# Side-chain swaps in a nanobody designed against a LarC family protein

The target was a LarC family nickel insertion protein from Pseudonocardia, possibly a single domain of it. The site was a largely helical surface with adjoining loops, where proline, alanine and leucine lay among charged residues. All structures and binding effects described here were predicted by computer rather than measured.

Target sequence: MLLAALVDAGADLDVVAEHVGRLGVEPMTLRRTLVERHAIGAVKIDVLAPADAEHRTWKGVRALLDAADLPGPVAALAHDAFARLAAAEGRVHRIDPQDVHFHEVGALDALADVVGVASALHLLELDELHASPVALGSGTSRGSHGLIPVPAPATLEILRAAQAPCYAGPSPREMCTPTGAALLAAAVTTWGQLPRMVPRAIGVGAGSRDLAEVPNVVRLVVGDRA

Starting nanobody, numbered sequentially along the chain: QWQLVESGGGLVQAGGSLRLSCTASGFLFRLRPTGWYRQTAGNEREWVAFILRTGSPVYADSVEGRFTISRDNAKNTVYLQMNSLKPEDTAVYYCAAAAGKASDADGSLYWGQGTPVTVSS

The two are predicted to dock like this:
């Protein structure tokens, strides 16, 4: 959702994809498509990659980031987001954050999402990022090890550590992933209402799920303070 | 005009310490990711440490635990405290701040002039 909203707001996806490619992992493609969510037009970004049997630790991911020659602001934000994710997973599972394995299916997806969002934020040349309280969803979802609560335990721990405001609506499904929470915690400078501003661009990013209850989108407004 | 002025470089023995400073004029560090790069002879610049807009510090693996980045918003100054220096830390150290589009290799950074650091064995 975040990457798609940033791309729709004007971040150049070709440059984002080039930065993601510097990681030197299995080849990945970022596919942009136009979709609708409850009659709201949105961009969707899919990470297309081969099946990855390798489970990367935070230590391993850190080495990839250090070697990738990313722009400093991109590398720094990606580092911080993964460190927050690793710290939260380590606390939830009571293991050293350096030894945390990022989940099997999302290793390549998480790399692309975090580096992609960090790249897109940098490309938009922002001074501030404001976010509304995080909509979490509720209920349970199916994980790789059976049913897990919504929000995921790591999502709550990330938001707790960042003191980020959140709420349990409006869907009985997961609306904020651990990766999404980590990116927001690393990047958001101010939580609250839309600031007094003059909009220049608007982006709408769709999630992978089309929820029956609400449009599963993130709306981004880029502009200048008024 | 934007300007970055670095200071604090020099010659130091292995195991020693130095503190680098970078003061900005024309813009505020608190509004931009800022940090330090270094360049050894014959190599490209590599990032060393950054401080995010949120104030979170981030370090390259090679310096974590030895270097500390901080920002003084009142003085519009970023510091790099370098401890337990090794001969491998010998480089020209550059202050940098995020500035325009990152469509090129260096990500549209504003750069200081560089301050040389030599760590003798």

In the starting model, the binder gathered mostly nonpolar side chains around target Gly72, Pro73 and Ala76, while CDR2 also made polar contacts with target Arg84, Leu126 and Asp127. Each mutant was built on, and compared with, the best binder so far, called the working design.

Mutant 1. G100N was examined in CDR3, and predicted binding was greatly diminished. Binder Gly100 had only grazed target Glu125, but with asparagine the nanobody could not be placed reliably. The loop may have needed glycine's small size or backbone freedom.

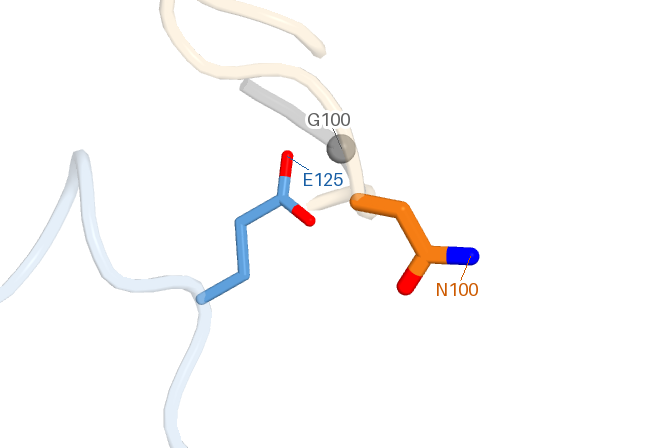
G100N is shown near target Glu125, with the old residue in gray, the new side chain in orange and the target in blue. Each close-up shows one of several predicted models, with close polar atoms joined by dashes; a bond that most other predictions lack is treated as absent in the text.

Mutant 2. Introduced together, P33S in CDR1 and F50S and R53I in CDR2 severely compromised the predicted affinity. Binder Pro33 had rested on target Pro73, and binder Phe50 on target Gly72, Pro73 and Ala76. Binder Arg53 had hydrogen-bonded to the target backbone at Leu126 and Asp127. No dependable complex emerged. Serine offers little nonpolar surface and an isoleucine side chain cannot hydrogen-bond, but the three effects could not be separated.

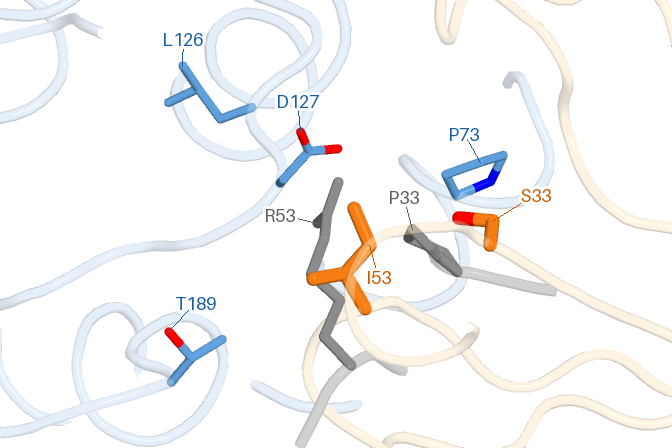
R53I and P33S are shown with target Pro73, Leu126, Asp127 and Thr189.

Mutant 3. Once S56G was made in CDR2, the modelled interaction was badly undermined. Binder Ser56 had hydrogen-bonded to target Arg84, and with glycine the binding mode became uncertain. Loss of the hydroxyl, a looser loop, or both could have been responsible.

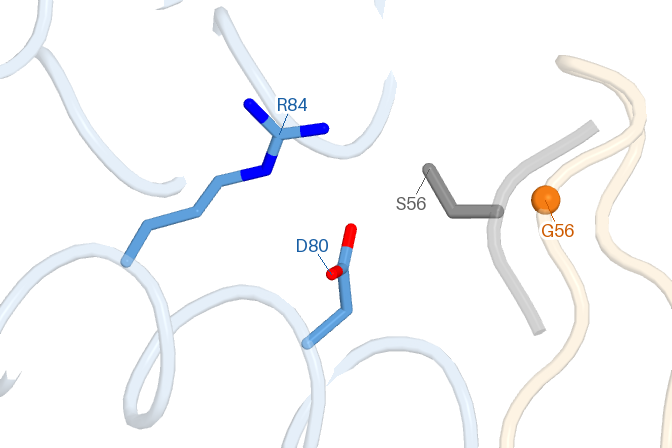
S56G is shown with target Asp80 and Arg84.

Mutant 4. With V58I in CDR2, the computed association deteriorated sharply. Binder Val58 had fitted against target Ala76 and His79, whereas the mutant found no convincing position. Isoleucine is similarly nonpolar and only one carbon larger, which suggested little spare room against this helix.

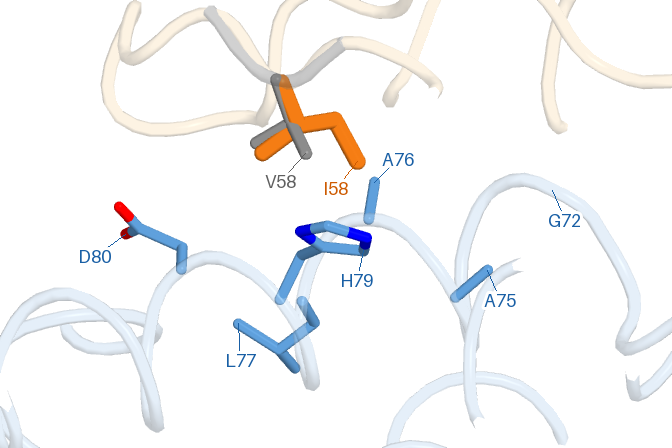
V58I is overlaid on the earlier design's pose, near target Ala76, His79 and Asp80.

Mutant 5. The S56N mutant was compared with the working design, and its predicted binding was judged about equivalent. The hydrogen bond from binder Ser56 to target Arg84 gave way to one from Asn56 to target Asp80. Taken with the glycine result, this suggested that a small polar side chain mattered more than its particular partner. The working design kept serine.

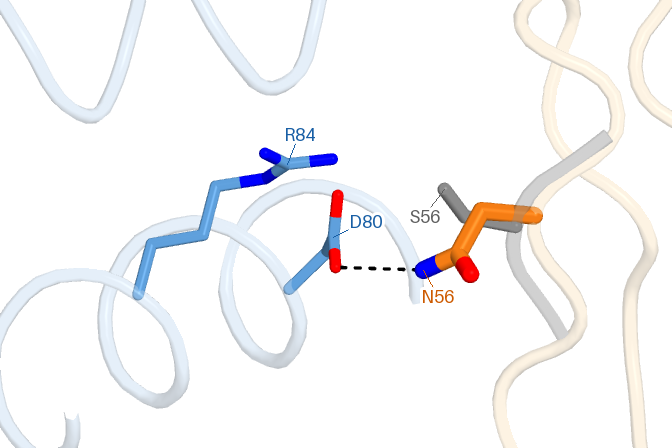
S56N is shown with target Asp80 and Arg84.

Mutant 6. R53H was examined, and computed binding was much diminished. Besides its hydrogen bonds to the target backbone, binder Arg53 had lain against target Asp127 and Thr189. Histidine yielded no trustworthy arrangement. Being shorter and mostly uncharged, it probably could not reach and satisfy the backbone oxygens as arginine had.

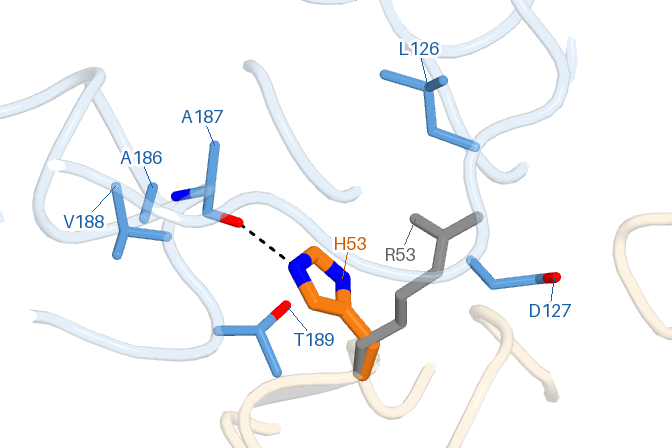
R53H is shown with target Leu126, Asp127 and Ala186 through Thr189.

Mutant 7. Introduced into CDR2, T54S gave a predicted affinity that was heavily compromised. Binder Thr54 had only brushed target Ala186 and Val188, yet serine left the complex poorly defined. Such light contacts did not explain the loss, although threonine's methyl group may have helped shape the loop.

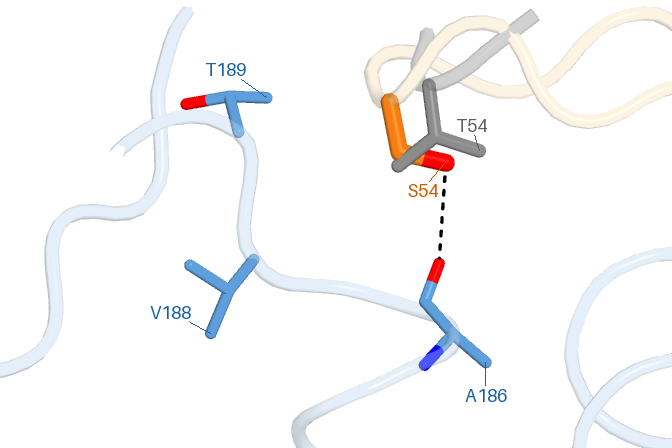
T54S is shown with target Ala186, Val188 and Thr189.

Mutant 8. Once F50N was made, the predicted interaction was severely undermined. The ring of binder Phe50 had covered target Gly72, Pro73 and Ala76, and without it no clear docking was obtained. A small polar amide was probably a poor partner for that nonpolar patch.

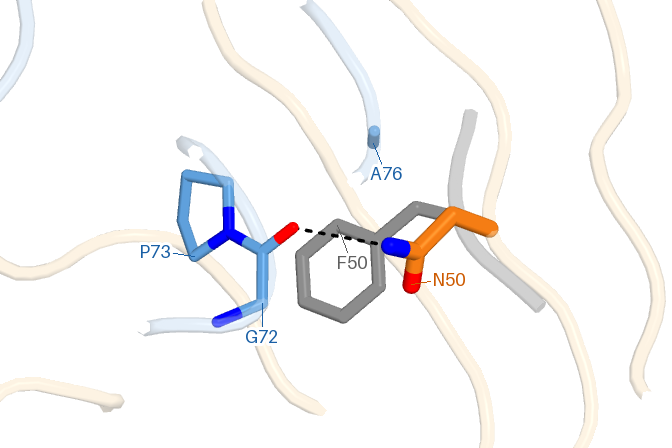
F50N is shown with target Gly72, Pro73 and Ala76.

Mutant 9. With F50Y, the modelled association deteriorated greatly. Tyrosine kept the ring that had covered target Gly72, Pro73 and Ala76, but the binder again lacked a reliable position. The added hydroxyl may have been crowded or buried without a partner, so aromatic character alone seemed insufficient.

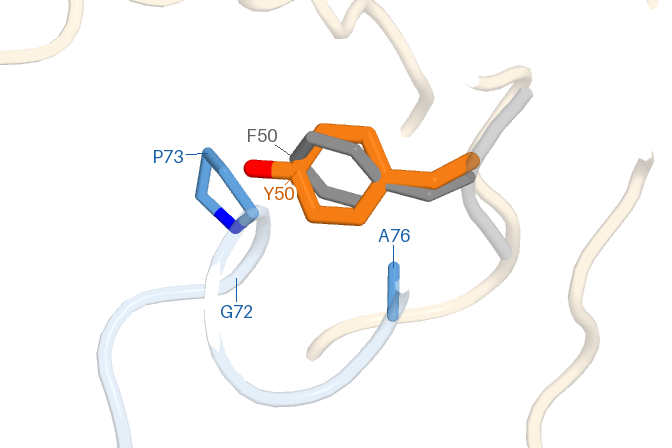
F50Y is shown with target Gly72, Pro73 and Ala76.

Mutant 10. The CDR3 mutant L109E was compared with the working design, still the starting sequence, and its predicted binding was judged better. Both leucine and glutamate lay against target Pro73. Elsewhere, binder Trp47 gained contact with target Gly72, while binder Ala105 met target Glu18 and formed a backbone hydrogen bond with target His19. Glutamate may have kept the proline contact through its methylene groups while its charged end favored a different CDR3 arrangement. This mutant became the working design.

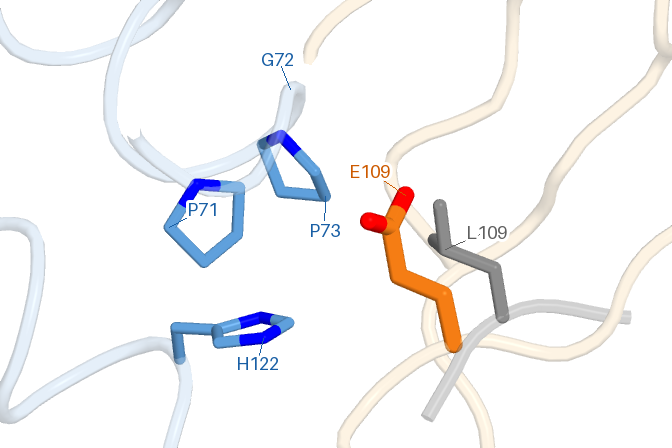
L109E is shown with target Pro71, Gly72, Pro73 and His122.

Mutant 11. S103K was examined in CDR3, and predicted binding was diminished. Binder Ser103 had made only glancing contact with target Val15, and lysine found no lasting partner. So small a change in contacts did not account for the decline, and serine was retained.

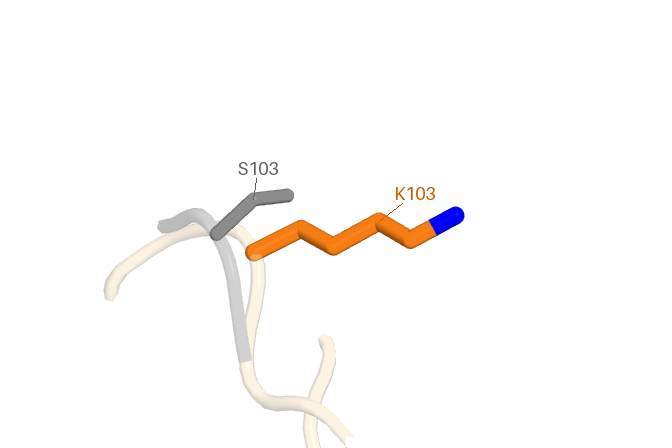
S103K is shown, with no target residue near enough to be drawn.

Mutant 12. Introduced into the binder, V58R severely compromised the expected affinity. In the working design, binder Val58 had nestled against target Ala76, His79 and Asp80. Arginine could in principle have paired with that aspartate, but no credible complex formed. As with isoleucine, excess bulk was a likely cause.

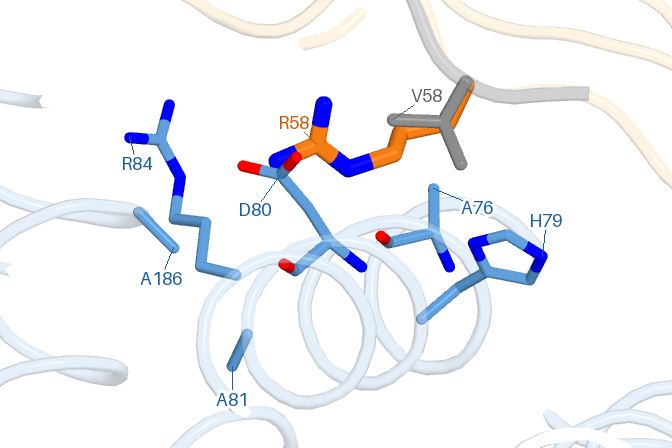
V58R is overlaid on the earlier design's pose, near target Ala76, His79, Asp80 and Arg84.

Mutant 13. Once L28T in CDR1 and A102S and S108G in CDR3 were made, the predicted interaction was greatly strengthened. Binder position 28 had no persistent target contact before or after. Binder Ser102 lost the contact that alanine had made with target Leu123, and binder Gly108 only skimmed target His122, which serine had hydrogen-bonded and leaned against. Binder Leu31 shifted from target Asp127 to Glu128, binder Arg32 lost its salt bridge to target Asp127, and binder Trp47 left target Gly72. These changes, mostly losses, did not explain the gain. The loops may have settled more favorably, but no single swap could be credited. All three entered the working design.

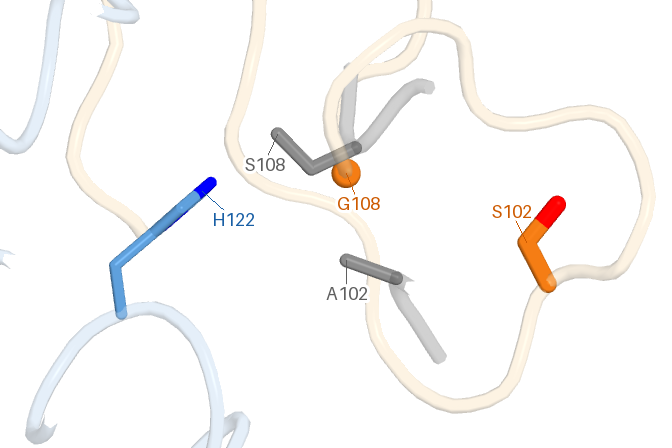
A102S and S108G are shown with target His122, the old binder being overlaid on the new pose.

Mutant 14. With V58Y, K101G and E109V, the computed association deteriorated sharply. Binder Val58 had sat against target Ala76, His79 and Asp80, binder Lys101 had grazed target Glu125, and binder Glu109 had rested on target Pro73. The mutant could not be docked with confidence. A bulky tyrosine matched the earlier difficulties at position 58, although either CDR3 swap could also have contributed.

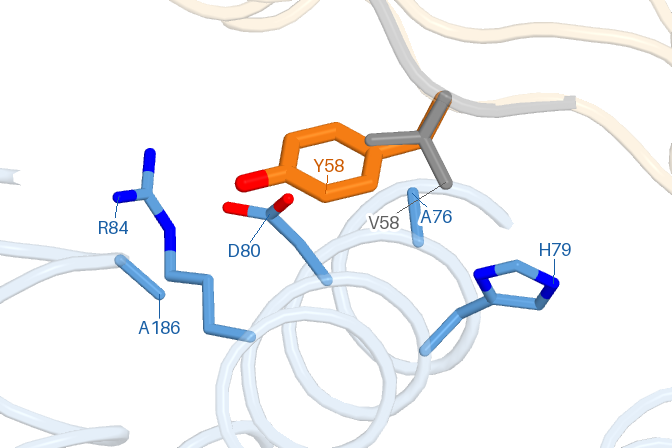
V58Y is overlaid on the earlier design's pose, near target Ala76, His79 and Asp80.

Mutant 15. The mutant carrying F29L, S103K and G108S was compared with the working design, and its predicted binding was judged far worse. Binder positions 29, in CDR1, and 103 had no stable target contact in either design. The restored binder Ser108 lightly touched target Glu125 rather than regaining its hydrogen bond to target His122. S103K had already been unfavorable alone, but the contacts neither explained this loss nor divided it among the swaps.

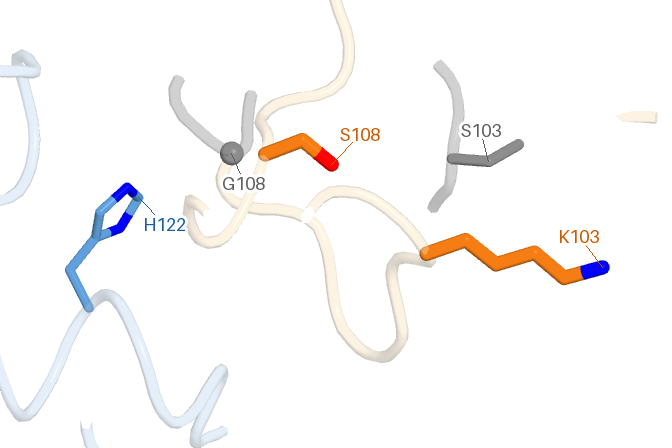
G108S and S103K are shown with target His122.

Mutant 16. The reversion E109L was examined, and modelled binding was greatly diminished. Either side chain lay against target Pro73, so that contact did not explain the difference. Glutamate had now outperformed leucine as a single swap in two backgrounds, and it stayed.

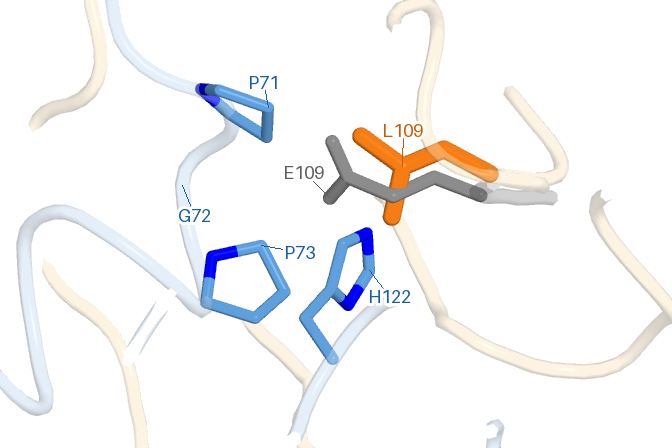
E109L is shown with target Pro71, Gly72, Pro73 and His122.

The best design overall was mutant 13, which carried L28T, A102S, S108G and L109E. It was predicted to bind far better than the starting nanobody, and its interface was modelled with confidence.

Final sequence: QWQLVESGGGLVQAGGSLRLSCTASGFTFRLRPTGWYRQTAGNEREWVAFILRTGSPVYADSVEGRFTISRDNAKNTVYLQMNSLKPEDTAVYYCAAAAGKSSDADGGEYWGQGTPVTVSS

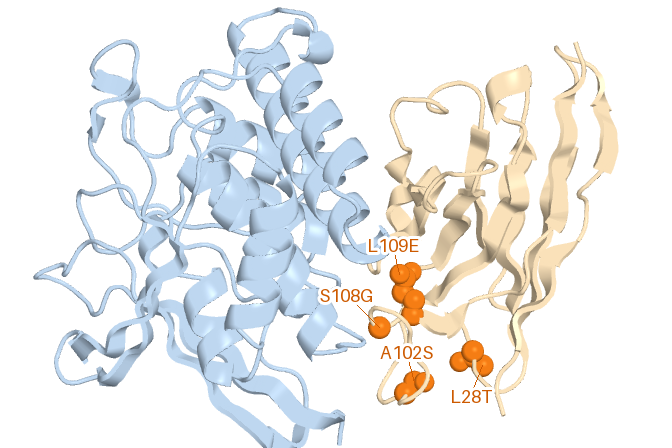
The whole final complex is shown with the target in pale blue, the binder in pale orange and the side chains that differ from the start as orange spheres.

The predictions favored a closely fitted nonpolar surface over the target helix running from Gly72 through Asp80, supplied by binder Pro33, Trp47, Phe50, Leu52 and Val58. Among the residues tried, phenylalanine was preferred at binder position 50 and compact valine at 58. Around this core, the models favored binder Arg53 reaching the target backbone at Leu126, binder Thr54 beside target Ala187, and serine or asparagine at binder position 56 to hydrogen-bond with target Arg84 or Asp80. Binder Tyr37 also hydrogen-bonded to the backbone of target Gly72, and binder Asp61 and Glu64 formed salt bridges with target Arg62, although these positions were never varied.

The predicted gains lay outside CDR2, in glutamate rather than leucine at binder position 109, next to target Pro73, and in binder Thr28, Ser102 and Gly108 as a set. Within the binder, the predictions argued against enlarging Val58, putting polar groups at position 50, shortening Arg53 or Thr54, and placing glycine at 56, asparagine at 100 or lysine at 103.